Mutating a minibinder against a Rieske domain-containing protein

Our starting design is a helical minibinder of 64 residues, and its target is a Rieske domain-containing protein from a Porphyromonadaceae bacterium.

The target sequence, which may be one domain of the protein: MGVLPSCDNVNDERIPYAPVYITFATEAEWRLYGTPAASDVRRFIKSEKLPARFPYTAMSETGFGGVMLVCDAMGENRAFDLACPVEVSQQVRIYVPEGEINARCPVCGSTYDIMSGYGHPLSGPAQKDGYWLKTYHVSYTGRPLEYIVVTR

The starting binder: SRAARRTLRLLREVAREGKDPARARRLILLLRMLLRRSPGDPRFERRAQRVIREAEEELARKAQ

Computed backbone of the complex, before any changes:
């Protein structure tokens, strides 16, 4: 008797559970495909083979809609699910318009603060309803074959 | 702040190279945000505003 109905993040988050595992084997790989400097933004979508030529492995997982990797204003690397928390669809993905620093949903038009590290909604339906981006973790491991890892 | 000083250095480098105008524009916006959130040495702020202005002029020249 005590069977819990759920053990995942569905209880108070709109983005469904999905695994995240992205590795950068070396510093050189990080500089080429990652976000080494403040303001850098990259989108990781394994099923679309993005970024181009990124060496995904069988173990790689890019979350529900994909992963947006960011080096924020403080120089900290952050990761967010690409799925808009208003639309909640694997194919409705946030992006950063060229030369801008906020993420935007191409369907509902909501914008999100990715540069302060929180993914807070700034405008649109997400701001009205208090829906923020789902955050993942970026870790510096010190291991030669796993220089940086992105995980749930 | 350290973040603002680092961002200023990056902006100067990226703007002078002139190969990545989108990155330069992002760094301008980032530096402005940092200056608003952390008021600091007036001499630094004046220097930062000069660098921003020069970068914006460079971006305008390259646009046509």
């Amino acid at each position: 008797m005590g069977v819990l109905p759920s053990c995942d993040n569905v209880n108070d988050e709109r983005i469904p559970y999905a695994p995240v595992y992205i590795t950068f084997a070396t510093e050189a790989e990080w500089r080429l495909y990652g976000t080494p400097a403040a303001s850098d933004v990259r989108r990781f979508i394994k099923s679309e083979k993005l970024p181009a030529r990124f060496p995904y492995t069988a173990m790689s997982e890019t979350g529900f809609g994909g992963v947006m990797l960011v080096c924020d204003a403080m120089g900290e690397n952050r990761a967010f699910d690409l799925a808009c928390p208003v639309e909640v669809s694997q194919q409705v993905r946030i992006y950063v318009p060229e030369g801008e620093i906020n993420a935007r949903c191409p369907v509902c038009g909501s914008t999100y603060d990715i540069m302060s590290g929180y993914g807070h909604p700034l405008s649109g339906p997400a701001q009205k309803d208090g829906y923020w981006l789902k955050t993942y973790h970026v870790s510096y491991t010190g291991r030669p074959l796993e220089y940086i890892v992105v995980t749930r | 702040s350290r973040a603002a000083r680092r961002t200023l250095r990056l902006l100067r480098e990226v703007a002078r190279e002139g190969k990545d105008p989108a990155r330069a524009r992002r760094l301008i916006l980032l530096l402005r945000m940092l200056l608003r959130r952390s008021p600091g040495d007036p001499r630094f702020e004046r220097r930062a505003q000069r660098v921003i202005r020069e970068a914006e002029e460079e971006l305008a020249r390259k646009a046509q």

The binder leans on the target mainly through helix 2. Its Ala22, Arg25, Arg26 and Leu29 lie along the target's loop from Glu98 to Ile101, and Arg26 also hydrogen-bonds to the backbone of the target's Ser39. The binder's Leu30 sits among the target's Ala38, Ser39, Ala73 and Met115. Further along the helix, Leu34 meets the target's Ala73, and Arg37 forms a salt bridge with the target's Asp113. From helix 1, Ala3 rests against the target's Met74.

All the structures and changes in binding we discuss come from computation, not from measurement. Each mutant is made from the best design so far, which we call the template, and is compared with it. Mutations always refer to the binder.

1. Assuming the R23L/R25K/L30I mutant were built, would it beat the template at binding the target? Probably not; it is predicted to fall far short. In the template, Arg23 grazes the target's Ala37, Ser39 and Asp40, Arg25 lies against Gly99, and Leu30 fills the space by Ala73 and Met115. The mutant removes a charge, swaps another and moves the branch in a nonpolar side chain. It has no reliable placement on the target, and we cannot single out a cause.

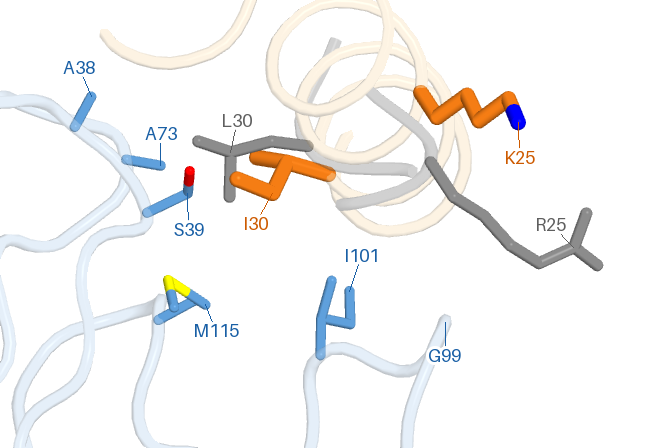
L30I and R25K near the target's Ser39, Ala73, Gly99 and Met115, with old side chains gray, new ones orange and target residues blue. Throughout, dashed lines are the polar contacts of just the one model drawn; some don't hold up in repeat predictions, and the text doesn't count them.

2. Would M33L bind the target better or worse than the template? Better, by prediction. Met33 only brushes the target's Ala73, while Leu33 makes equally light contact with Ile101 and Ser116. Such faint contacts explain little, though the shorter, less flexible leucine may settle more easily here. M33L joins the template.

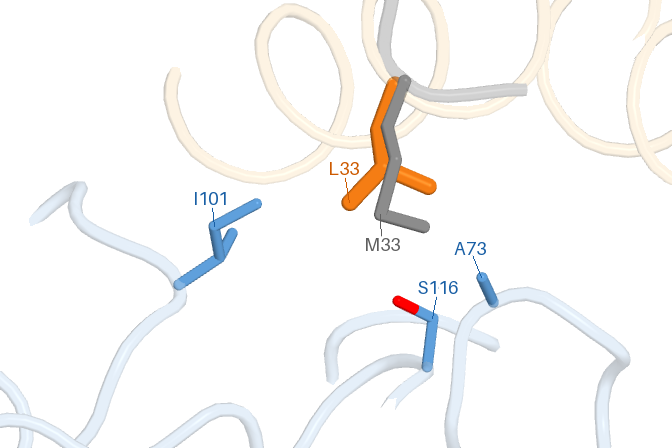
M33L with the target's Ala73, Ile101 and Ser116.

3. If we swap in R23K, does the binder hold onto the target any differently? Not really; the computed hold is about the same. In the current template, Arg23 forms a salt bridge with the target's Asp40, and Lys23 makes that bridge too. Either positive side chain seems able to serve the carboxylate. We keep the arginine.

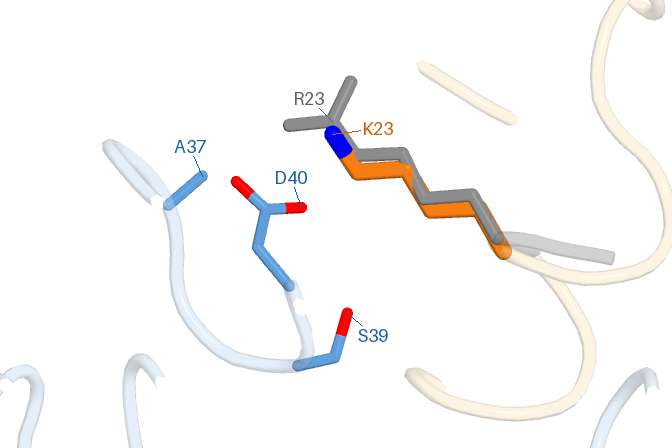
R23K with the target's Ala37, Ser39 and Asp40.

4. Were we to build L30F, would it outdo the template? Probably not; we expect it to be far weaker. Leu30 nestles among the target's Ala38, Ser39, Ala73 and Met115, but with Phe30 the model cannot settle on a bound arrangement. Both residues are hydrophobic, so the likely trouble is a rigid ring too large for the space.

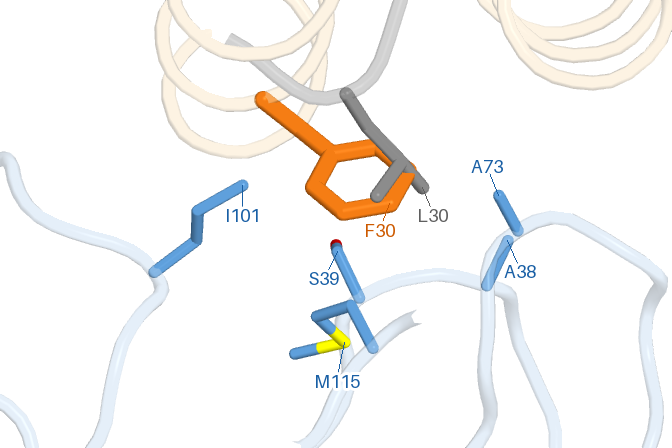
L30F with the target's Ala38, Ser39, Ala73 and Met115.

5. Does R23Q make for a better or a worse binder? A much worse one, in the prediction. The salt bridge from Arg23 to the target's Asp40 is gone, and Gln23 merely skims Ala37, Ser39 and Asp40. Glutamine is polar but neutral. Since lysine substitutes well, we can infer that the positive charge is what counts.

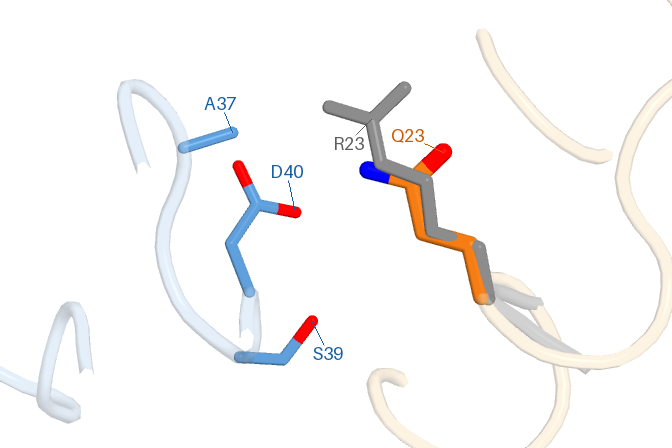
R23Q with the target's Ala37, Ser39 and Asp40.

6. If we introduce R6H/L10M/R25F, does the hold change? Yes, the binder is predicted to lose much of it. In the template, Arg6 hydrogen-bonds to the backbone of the target's Met74, Leu10 lightly touches Ala37 and Ala38, and Arg25 meets Gly99. Two long, charged side chains give way to rings here, but the mutant's position is too uncertain to show which mutation does the harm.

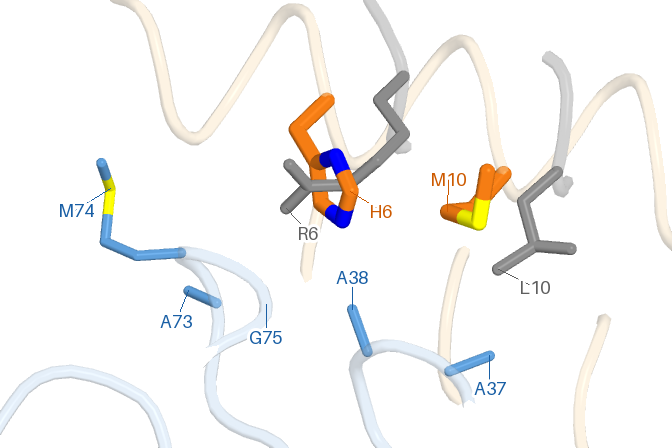
R6H and L10M with the target's Ala37, Ala38 and Met74.

7. Suppose we made A22M: would it beat the template? Probably not; it is modelled as far weaker. Met22 lies against the target's Glu98 just as Ala22 does, but the binder's Leu27 loses its contact with the target's Ser39. Perhaps the longer side chain props up this end of helix 2 and disturbs the fit further along.

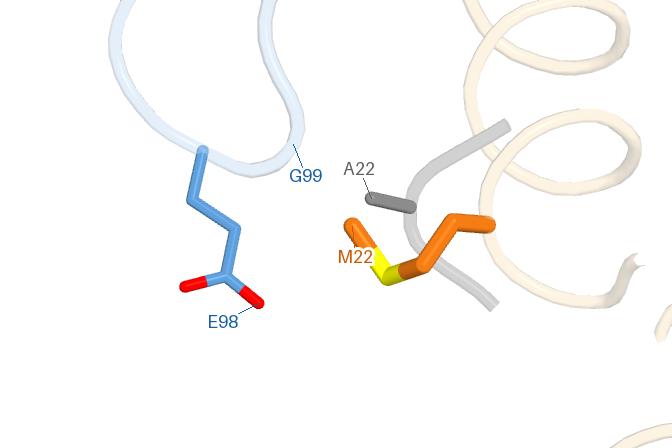
A22M with the target's Glu98 and Gly99.

8. Would R25Q/L30F/L34Y bind better or worse? Far worse, according to the calculation, which finds no convincing way to dock it. The mutations replace Arg25 beside the target's Gly99 and put aromatic rings in place of two leucines that meet the target's Ala73. L30F is very damaging alone and could account for this, so we learn little about the other two.

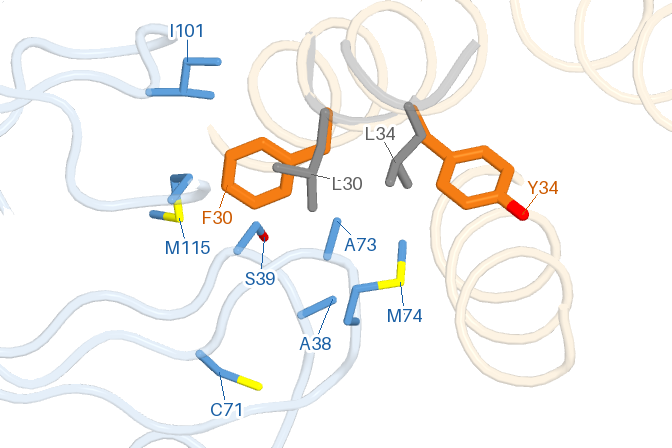
L30F and L34Y with the target's Ser39, Ala73, Met74 and Met115.

9. With L30V swapped in, does the binder hold on any differently? Yes, it is predicted to hold on better. Leu30 reaches the target's Ala38, Ser39, Ala73 and Met115, whereas Val30 keeps only Ser39 and Ala73. Meanwhile the binder's Leu33 comes to rest properly against the target's Ser116. A smaller side chain may let the helix sit closer, which also fits the result with phenylalanine. We carry L30V forward.

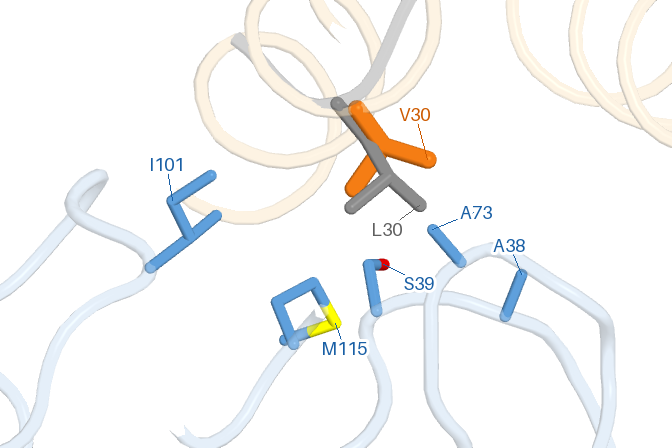
L30V with the target's Ala38, Ser39, Ala73 and Met115.

10. If R6N were built, would it beat the template? Probably not; they are expected to be even. Arg6 hydrogen-bonds to the backbone of the target's Met74, while the shorter Asn6 makes no lasting contact. The binder's Leu33 also slips off the target's Ser116. Neither contact appears essential, and Arg6 stays in the template.

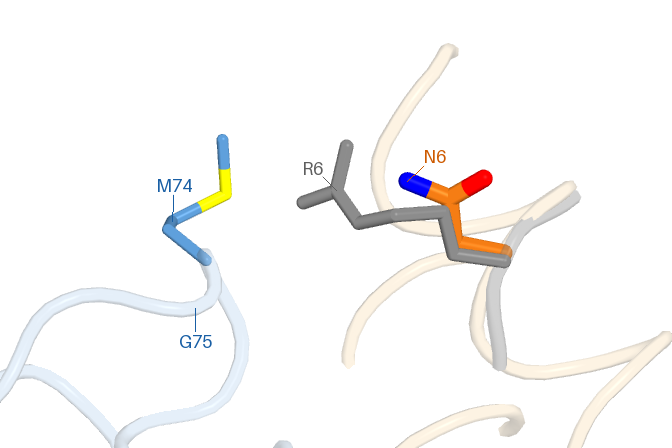
R6N with the target's Met74 and Gly75.

11. Is L27R a better or a worse binder than the template? Far worse, as modelled. Leu27 lies against the target's Ser39, and with Arg27 no trustworthy complex emerges. The target's acidic Asp40 is next door, yet that does not make a positive charge welcome. A plausible reading is that this spot suits a nonpolar side chain and cannot accommodate a long, charged one.

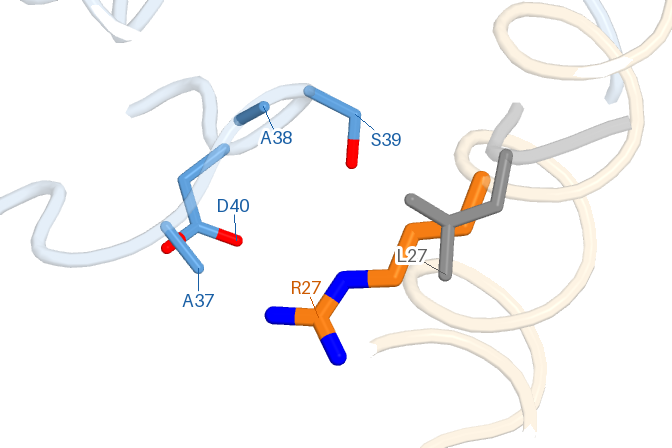
L27R with the target's Ala38, Ser39 and Asp40.

12. Does swapping in T7V/R47A/A55T alter the hold? Yes, the predicted hold improves. Thr7 just grazes the target's Ala38, and Val7 grazes both Ala38 and Ala73. The binder's Val30 also gains contact with the target's Ile101. Positions 47 and 55, on helix 3, make no steady contact before or after. Trading a hydroxyl for a methyl may suit the two target alanines, but the mutations arrive together and none can take the credit. All three enter the template.

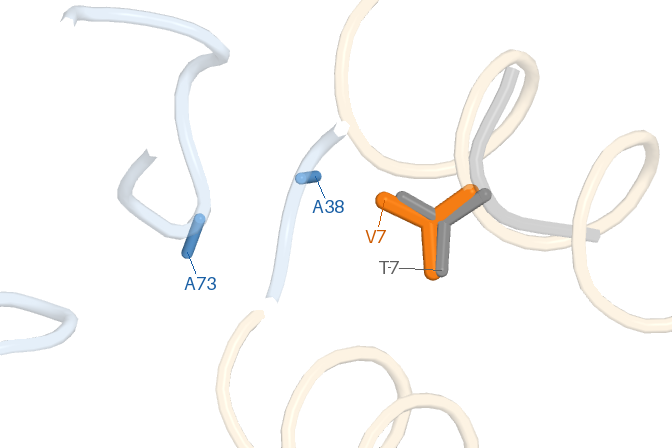
T7V with the target's Ala38 and Ala73.

13. Assuming we built L33M, restoring the original residue, would it beat the template? Probably not; it is computed to fall far short. Leu33 rests on the target's Ser116, whereas Met33 lies against Ile101 and Met115. Elsewhere, the binder's Arg25 and Arg26 both lose the target's Gly99, and Arg26 loses Glu100 too. Methionine apparently finds its own contacts at the expense of the helix's fit along that loop. Leucine is thus favored in both backgrounds.

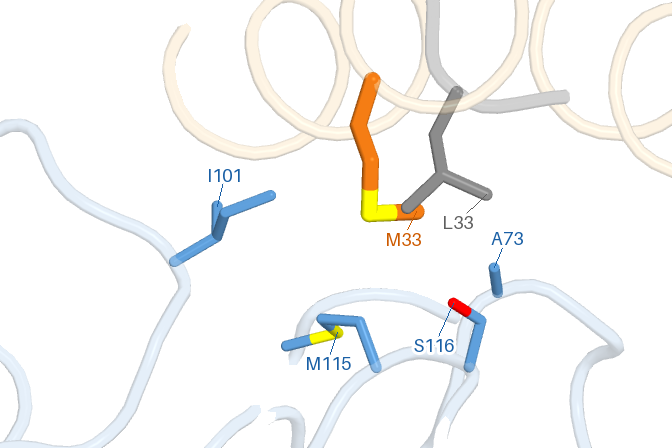
L33M with the target's Ile101, Met115 and Ser116.

14. Would L10F/L27I/L29K bind better or worse? Much worse, the prediction says. Phe10 makes firmer contact with the target's Ala37 than Leu10 does. Lys29, like Leu29, meets the target's Ile101, and it adds a salt bridge to Glu100 and a hydrogen bond to the Gly99 backbone. But Ile27 only skims the target's Ala38 and Ser39, where Leu27 sits snugly on Ser39. The binder's Ala3, Arg25 and Val30 also lose the target's Met74, Gly99 and Ile101, respectively. We cannot assign blame, but the new polar bonds do not seem to repay the lost packing.

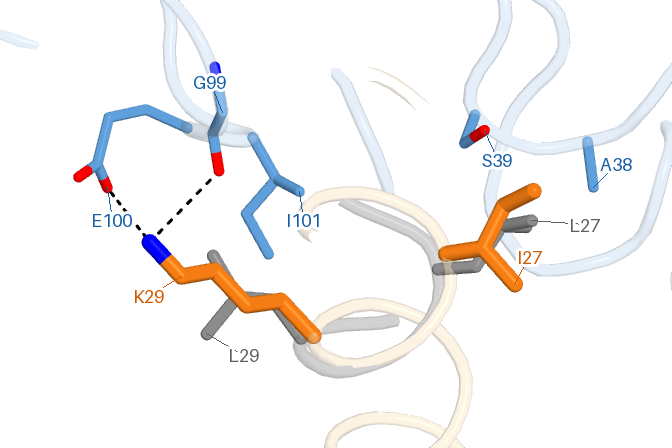
L29K and L27I with the target's Ser39, Gly99, Glu100 and Ile101.

15. If we put in R26A/L33S/R37A, does the binder hold on differently? Yes, its modelled hold is far weaker. In the template, Arg26 bonds to the target's Ser39 backbone and lies along Gly99 to Ile101, while Leu33 rests on Ser116 and Arg37 bonds to that serine's backbone. With all three shortened, the binder takes up a different position. Ala26 meets the target's Tyr95 and Pro106, Ser33 touches Gln91 and hydrogen-bonds to Arg93, and Ala37 brushes Gln91. Together, the original side chains probably help fix where helix 2 lies.

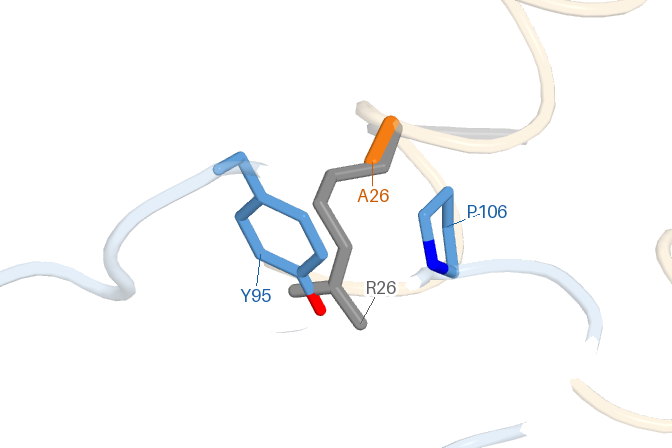
R26A with the target's Tyr95 and Pro106, the old binder laid onto the new pose.

16. Would R26W, once built, beat the template? Probably not; we expect a far weaker binder, and its placement is uncertain. Arg26 links two parts of the target, lying along Gly99, Glu100 and Ile101 while donating a hydrogen bond to the Ser39 backbone. Tryptophan offers plenty of surface, but its stiff rings presumably cannot copy that slender reach.

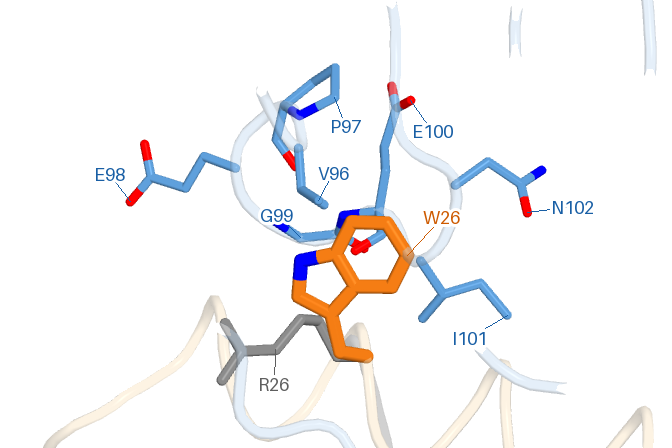
R26W with the target's Gly99, Glu100 and Ile101, the mutant laid onto the earlier design's pose.

17. Would A3V bind better or worse than the template? Far worse, by prediction. Val3 touches the target's Met74 just as Ala3 does. However, the binder's Arg6 loses its bond to the Met74 backbone, and Val30 and Leu33 lose the target's Ile101 and Ser116. R6N sheds two of those contacts at no evident cost, so the losses may be symptoms of a wider shift, with the bulkier valine pushing the binder out of place.

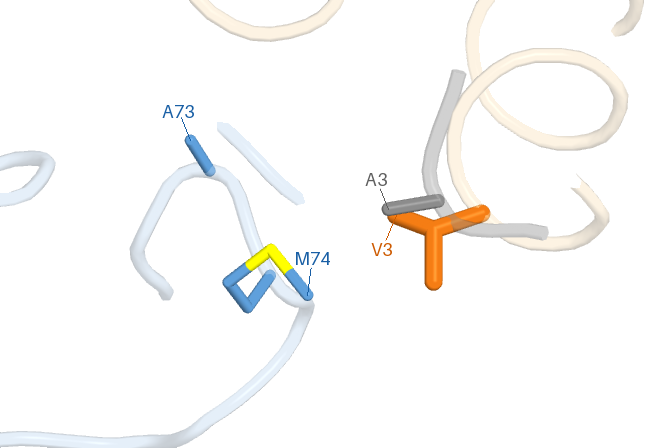
A3V with the target's Ala73 and Met74.

The best design overall is the mutant from paragraph 12, which differs from the start by T7V/L30V/M33L/R47A/A55T. It is predicted to bind far better than the starting design, and its interface is modelled with confidence.

Its sequence: SRAARRVLRLLREVAREGKDPARARRLILVLRLLLRRSPGDPRFERAAQRVIRETEEELARKAQ

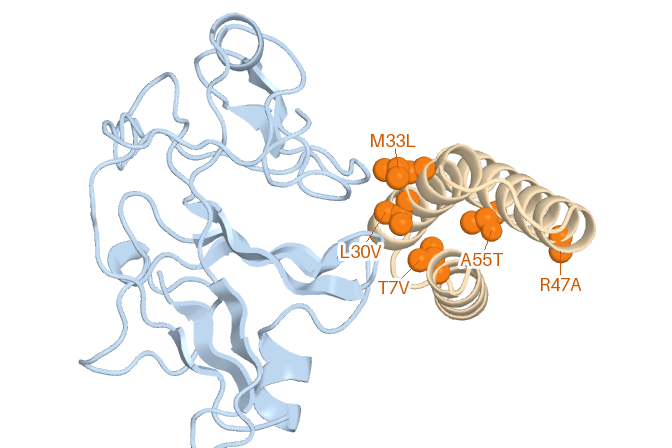
The whole final complex, with the target pale blue, the binder pale orange and the side chains that differ from the start as orange spheres.

So what does this target want from a binder? The predictions favor a closely fitting helix 2 with modest nonpolar side chains at its center. Valine is preferred at position 30, where it finally meets the target's Ser39, Ala73, Ile101 and Met115. Leucine suits position 27 against Ser39 and position 33 against Ser116. Leu29 and Leu34 complete this face, though neither is tested alone.

Around that center, the predictions favor arginine or lysine at position 23 for the target's Asp40, and arginine at 26 to link Ser39 with the loop from Gly99 to Ile101. Arg25 and Arg37 remain in place, while Arg6 seems dispensable. Small alanines are favored at 3 and 22, facing the target's Met74 and Glu98. The mutations to avoid, on these predictions, are extra bulk at 3 or 22, an aromatic ring at 26 or 30, loss of the positive charge at 23, arginine at 27 and methionine at 33.